Q: The target is the addiction module antitoxin RelB from Desulfobacterales, and the binder is an antibody Fv.

Target sequence: MAYRLIYHADVKNTDLPKIDNKNKAMIKRAIKEHLAMQPEKYGSPLRRTLKGYWKLRVGDYRVIFKISGYDIFILGIMNRKSVYSQINKRVVVQ

Starting Fv, heavy then light chain: VH: QVHLVQSGAEVKKPGASVKVSCKASGYNFTDFYIHWVRQAPGQRLEWMGWINLDLGTTRYSQKFQDRVTITRDTSASTAYMELSSLRSEDTAVYYCALQYKGIEMPALPIWGQGTMVTVSS VL: DIVMTQSPDSLAVSLGERATINCKSSQNLFKSVTKKNFFAWYQQKPGQPPKLLFYWGSTRASGVPDRFSGSGSGTDFTLTISSLQAEDVAVYYCHQTAHAYQTFGGGTKVEIK

Structures and effects on binding are all computed, not measured: a structure prediction model builds each complex, and its scoring of the interface decides how a mutant is judged. H: and L: mark the antibody's heavy and light chains, target residues carry no prefix, and numbering is sequential along each chain. With the starting design as the reference, what does H:Pro106→Arg do in CDR-H3?

A: This substitution is predicted to weaken binding greatly, so the reference stays as it is. H:Pro106 has no steady contact with the target, and the arginine never settles into a reliable predicted position. The contacts therefore don't explain the result. One inference is that a long, charged side chain is hard to accommodate here.

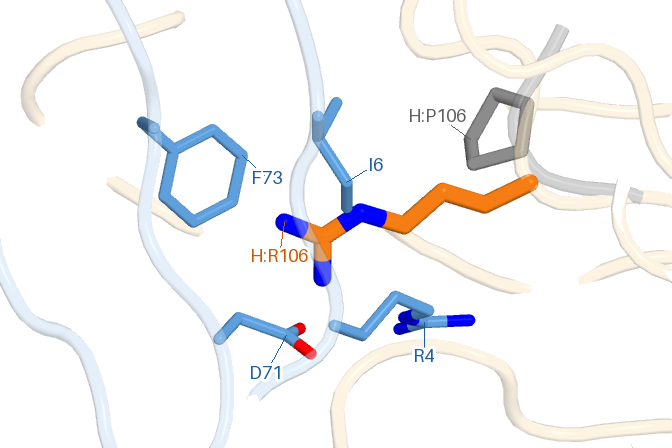
H:Pro106→Arg laid onto the earlier design's pose, with the old side chain gray, the new one orange and the target's Arg4, Ile6, Asp71 and Phe73 blue. Throughout, dashed lines are the polar contacts of just the one model drawn; the text goes by what most predictions agree on, which may be fewer bonds.

Q: In CDR-L3, L:Ala100 rests against the target's Tyr70. What follows from L:Ala100→Arg?

A: The mutant is predicted to strengthen binding and becomes the reference. L:Arg100 still packs on Tyr70, but it also reaches Met1 and hydrogen-bonds to Tyr70. Nearby, H:Arg59 gives up its packing on Tyr70 and hydrogen-bonds to that residue's backbone instead. The likely reason is size and polarity: arginine is long enough to cover more of the target and can hydrogen-bond through its side chain, which alanine cannot.

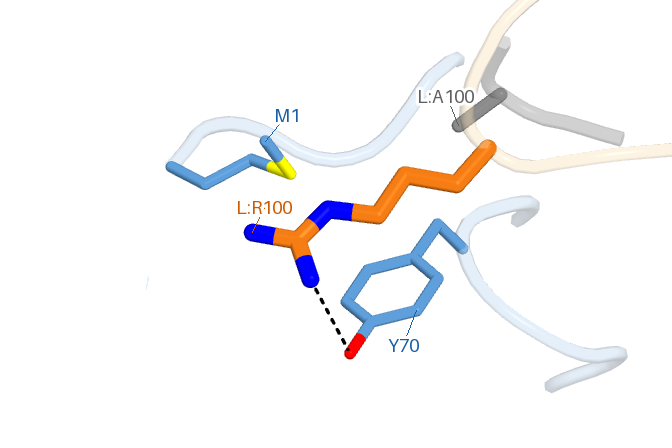
L:Ala100→Arg, shown with the target's Met1 and Tyr70.

Q: With L:Arg100 in place, consider CDR-L1. L:Phe38 packs on the target's Ile6 and Phe73. How does L:Phe38→Tyr fare?

A: It leaves predicted binding about level, and the reference is kept. L:Tyr38 holds on to Ile6 but no longer packs on Phe73, and H:Tyr33 loses its packing on Arg4. Those losses do not show up as a clear penalty, perhaps because tyrosine is still a large aromatic side chain.

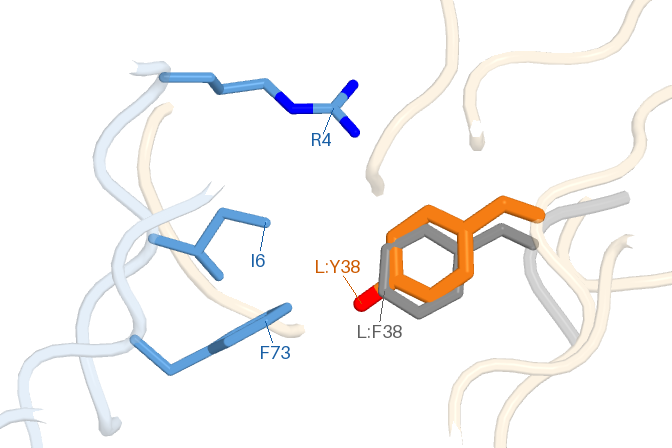
L:Phe38→Tyr, shown with the target's Arg4, Ile6 and Phe73.

Q: H:Lys101 in CDR-H3 packs on the target's Tyr7 and pairs with it backbone to backbone. What is the effect of H:Lys101→Leu?

A: Binding is predicted to weaken, so lysine remains. H:Leu101 still packs on Tyr7, but the backbone-to-backbone hydrogen bond is gone. Elsewhere, H:Arg72 now lies close to the target's Lys32, placing two positive charges near each other. The lost hydrogen bond probably matters, since the side chain's own packing persists.

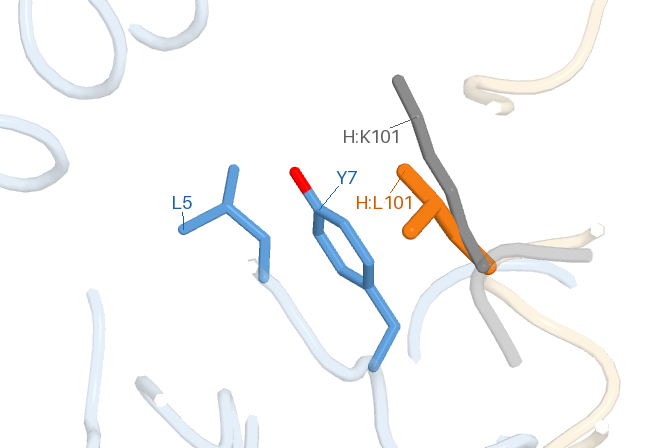
H:Lys101→Leu, shown with the target's Leu5 and Tyr7.

Q: H:Leu55 in CDR-H2 packs on the target's Lys32. Does H:Leu55→Ala change much?

A: This mutant, too, is predicted to weaken binding, and it is not carried forward. Alanine still touches Lys32, while at a distance L:Lys31 loses its hydrogen bond to the backbone of Ser68. A plausible reason is size: the short alanine side chain can cover less of the long lysine than leucine does.

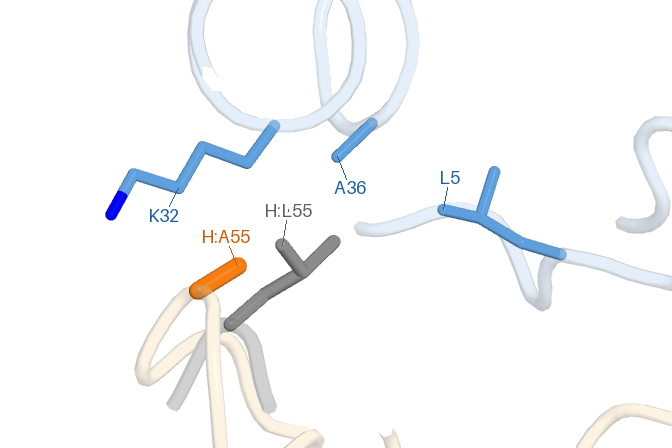
H:Leu55→Ala, shown with the target's Leu5, Lys32 and Ala36.

Q: Also in CDR-H2, H:Arg59 packs on the target's Met1, and its side chain hydrogen-bonds to the backbones of Ala2 and Tyr70. What about H:Arg59→Ile?

A: A large loss of binding is predicted, and arginine stays. H:Ile59 keeps only a faint contact with Ala2. The disturbance spreads: H:Trp50 loses Tyr3, H:Ile103 loses Ile6, and L:Lys31 gives up the Ser68 backbone and ends up near Arg4, another positive charge. H:Met105 does gain packing on Ile6. The simplest inference is that isoleucine's nonpolar side chain cannot replace arginine's hydrogen bonds.

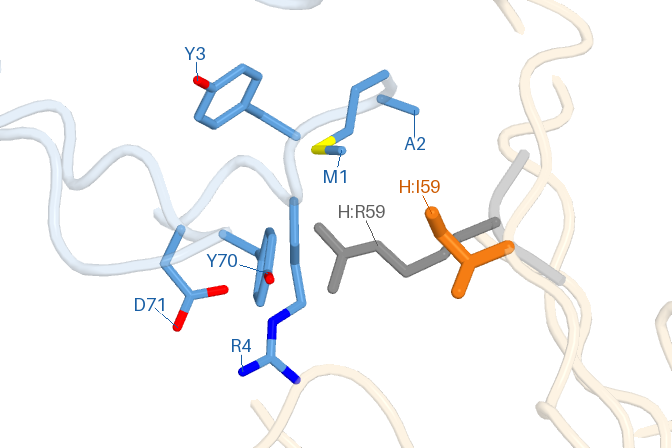
H:Arg59→Ile, shown with the target's Met1, Ala2, Tyr3, Arg4, Tyr70 and Asp71.

Q: Returning to L:Phe38, which packs on Ile6 and Phe73, what happens with L:Phe38→Val?

A: The substitution is predicted to weaken binding, and phenylalanine is retained. L:Val38 has no steady contact with the target. L:Lys31 also loses its salt bridge with Asp71 and its hydrogen bond to the Ser68 backbone, although H:Gln99 gains a hydrogen bond to Arg4 and L:Val33 gains packing on Ser68. Valine is probably too small to fill the space of an aromatic ring, which fits with tyrosine having been tolerated here.

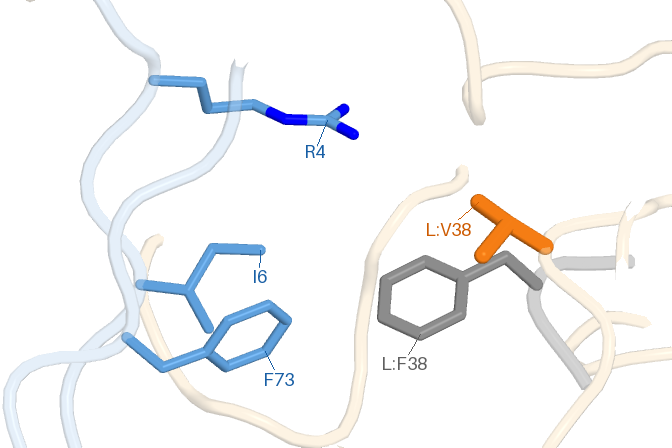
L:Phe38→Val, shown with the target's Arg4, Ile6 and Phe73.

Q: The reference has L:Arg100 packing on Met1 and Tyr70 and hydrogen-bonding to Tyr70. How does L:Arg100→Gln compare?

A: It is predicted to weaken binding greatly, so the arginine is kept. The glutamine has no dependable predicted placement, which leaves no new contacts to compare. Its shorter, uncharged side chain may not hold the same site, but that is only a guess.

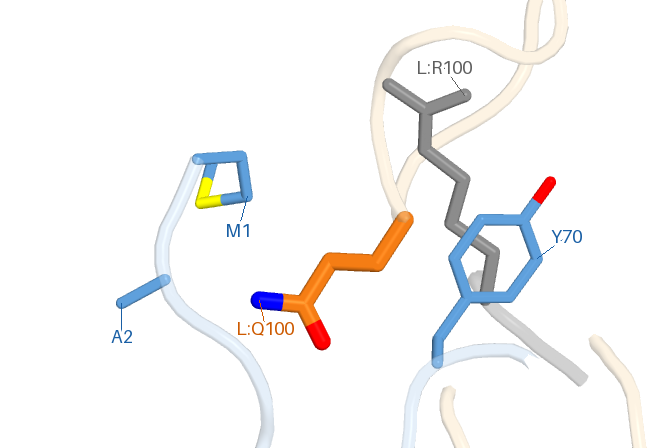
L:Arg100→Gln, shown with the target's Met1, Ala2 and Tyr70.

Q: H:Gly102 in CDR-H3 makes only slight contact with the target's Ile6 and Tyr7. What does H:Gly102→Thr do?

A: Binding is predicted to strengthen, and H:Thr102 joins L:Arg100 in the reference. The contacts change little: threonine brushes Ile6 and Tyr7 as glycine did and adds a light touch on Ala9, while H:Trp50 loses its packing on Ala2. This hardly accounts for the gain. Threonine's added bulk may fill a little more space beside the target.

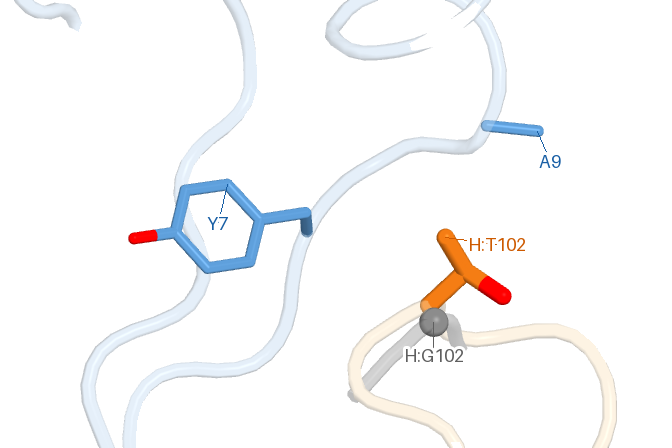
H:Gly102→Thr, shown with the target's Tyr7 and Ala9.

Q: Now that H:Thr102 is present, how does H:Pro106→Arg behave?

A: Again it is predicted to weaken binding greatly, and proline stays. H:Pro106 still has no steady target contact, and the arginine again lacks a trustworthy predicted position. The contacts give no direct explanation, though the same concern about a long, charged side chain applies.

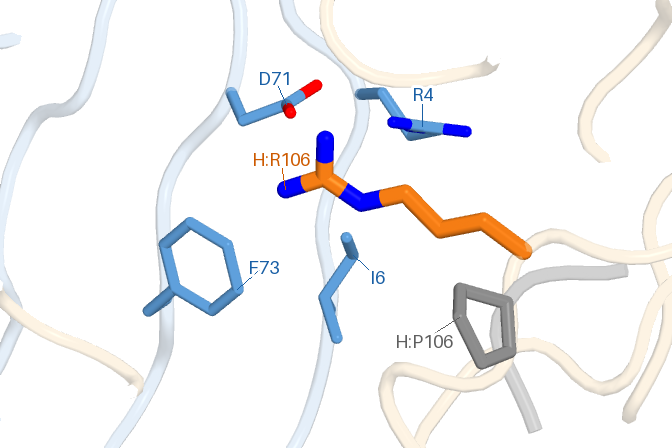
H:Pro106→Arg laid onto the earlier design's pose, shown with the target's Arg4, Ile6, Asp71 and Phe73.

Q: In CDR-H2, H:Asp54 packs on the target's Lys28 and forms a salt bridge with it. What is the result of H:Asp54→Tyr?

A: A large weakening of binding is predicted, leaving the reference unchanged. H:Tyr54 still packs on Lys28, but the salt bridge is lost. So are H:Thr57's packing on Ala2, H:Ile103's backbone pairing with Tyr7 and L:Lys31's hydrogen bond to Ser68. Charge is the likely key: aspartate's negative charge complements lysine, whereas tyrosine is neutral.

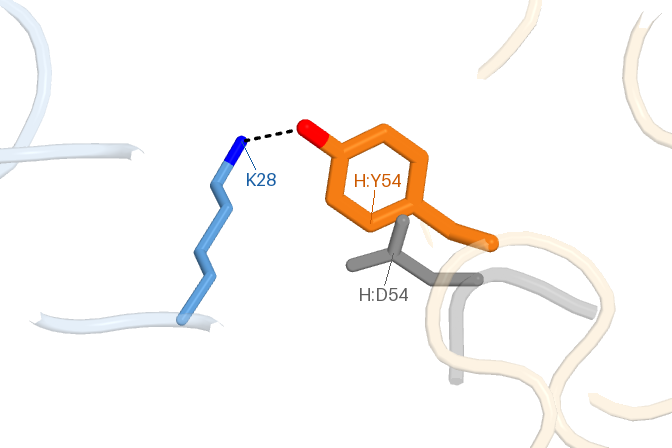
H:Asp54→Tyr, shown with the target's Lys28.

Q: What does H:Lys101→Leu do beside H:Thr102, where H:Lys101 both packs on Tyr7 and pairs with its backbone?

A: Here it is predicted to strengthen binding, and H:Leu101 enters the reference. Unlike in the earlier background, leucine keeps both the packing on Tyr7 and the backbone-to-backbone hydrogen bond. The one listed loss is H:Asp54's packing on Lys28. With the backbone pairing intact, a nonpolar side chain may suit the face of Tyr7 better than a charged one.

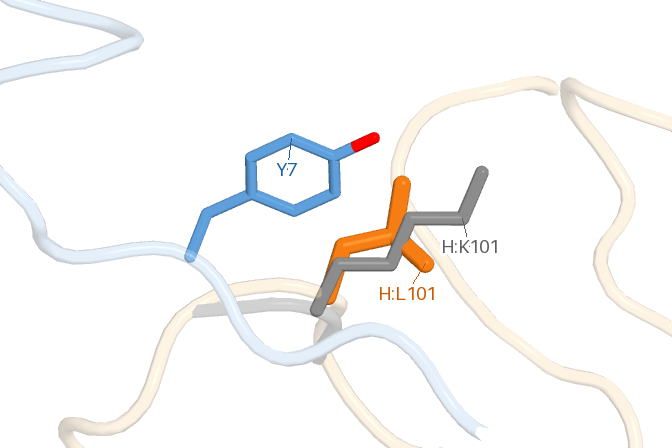
H:Lys101→Leu, shown with the target's Tyr7.

Q: L:Val33 in CDR-L1 packs on the target's Lys66 and Phe73. How does L:Val33→Thr turn out?

A: This mutant is predicted to weaken binding greatly, so valine remains. L:Thr33 touches the same two residues, yet the surroundings shift: H:Ile103, L:Lys31 and L:Thr34 all lose packing on Phe73, while L:Phe38 gains Ile6. Threonine is close to valine in size but more polar, which may suit the nonpolar surroundings of Phe73 less well.

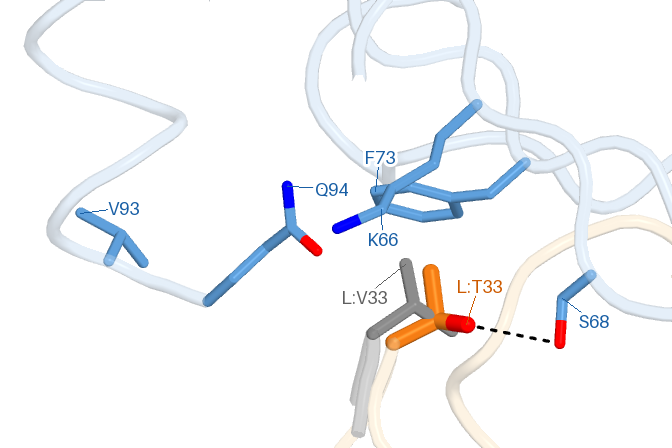
L:Val33→Thr, shown with the target's Lys66, Ser68, Phe73, Val93 and Gln94.

Q: And L:Arg100→Gln, now that H:Leu101 and H:Thr102 are both in the reference?

A: Predicted binding is essentially unchanged, and arginine is kept. L:Gln100 packs on Met1 and Tyr70 as arginine does, losing only the hydrogen bond to Tyr70. That shared packing may be enough in this background. The contacts do not show why the same substitution fares so differently without H:Leu101 and H:Thr102.

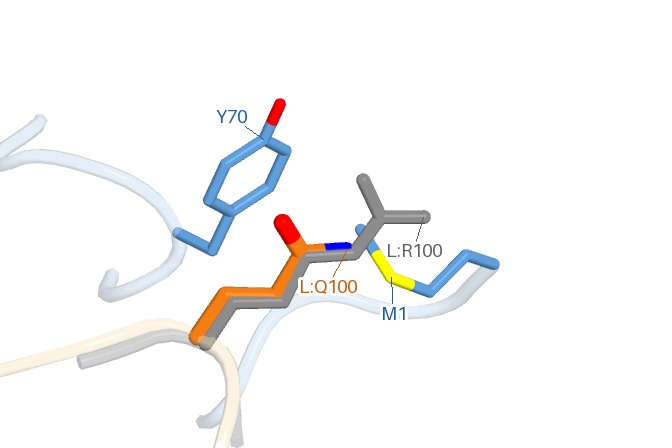
L:Arg100→Gln, shown with the target's Met1 and Tyr70.

Q: H:Thr57 in CDR-H2 packs on the target's Ala2. Does H:Thr57→Ile alter the prediction?

A: No clear change in binding is predicted, so threonine stays. Isoleucine packs on Ala2 just as threonine does, and H:Thr102 picks up packing on Ala9. Small Ala2 probably offers little surface for the larger nonpolar side chain to exploit.

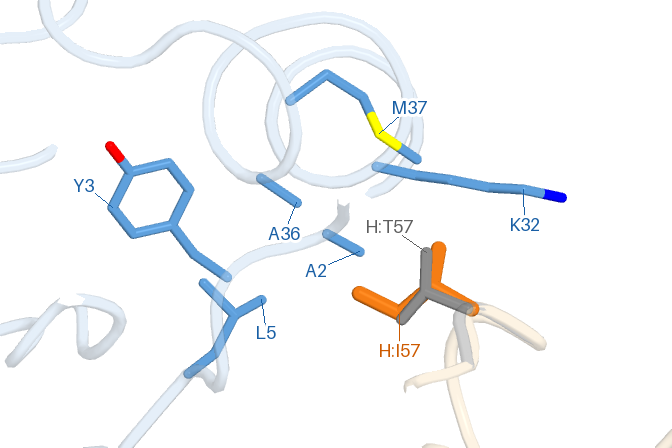
H:Thr57→Ile, shown with the target's Ala2, Tyr3, Leu5, Lys32, Ala36 and Met37.

Q: Which design is best overall?

A: It is the reference carrying L:Arg100, H:Thr102 and H:Leu101, predicted to bind far more strongly than the starting Fv. Whether it really binds is unknown.

Best design, heavy then light chain: VH: QVHLVQSGAEVKKPGASVKVSCKASGYNFTDFYIHWVRQAPGQRLEWMGWINLDLGTTRYSQKFQDRVTITRDTSASTAYMELSSLRSEDTAVYYCALQYLTIEMPALPIWGQGTMVTVSS VL: DIVMTQSPDSLAVSLGERATINCKSSQNLFKSVTKKNFFAWYQQKPGQPPKLLFYWGSTRASGVPDRFSGSGSGTDFTLTISSLQAEDVAVYYCHQTAHRYQTFGGGTKVEIK

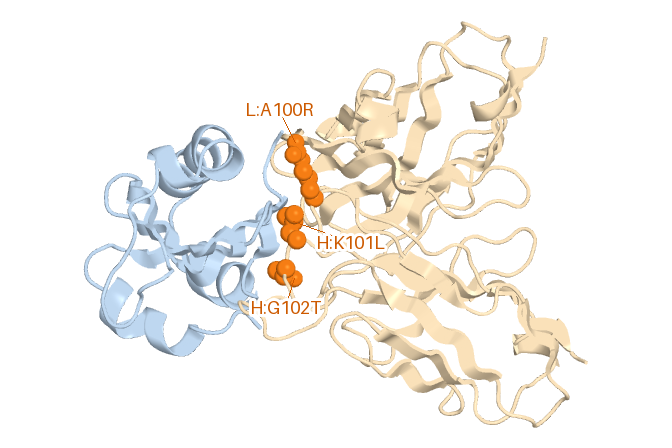
The whole final complex, with the target pale blue, the binder pale orange and the side chains that differ from the start as orange spheres.

Q: What does this target want from a binder?

A: The predictions favor matching its charges. H:Asp54 should stay acidic to pair with Lys28. H:Asp31 and L:Lys31 form modelled salt bridges with Lys12 and Asp71, though neither was varied. H:Arg59 needs a long side chain that can hydrogen-bond to the backbones of Ala2 and Tyr70; isoleucine cannot.

Around Ile6 and Phe73, they favor nonpolar L:Val33 and a large aromatic at L:38, where tyrosine is tolerated but valine is not. H:Leu55 is preferred to alanine over Lys32. At H:101, leucine suits Tyr7 when the backbone pairing survives, as it does beside H:Thr102; without that threonine, lysine is favored. At L:100, arginine improves on alanine, while glutamine's standing depends on the background. Position H:57 accepts threonine or isoleucine.

The main things to avoid are arginine at H:106, loss of the negative charge at H:54, and added polarity at L:33.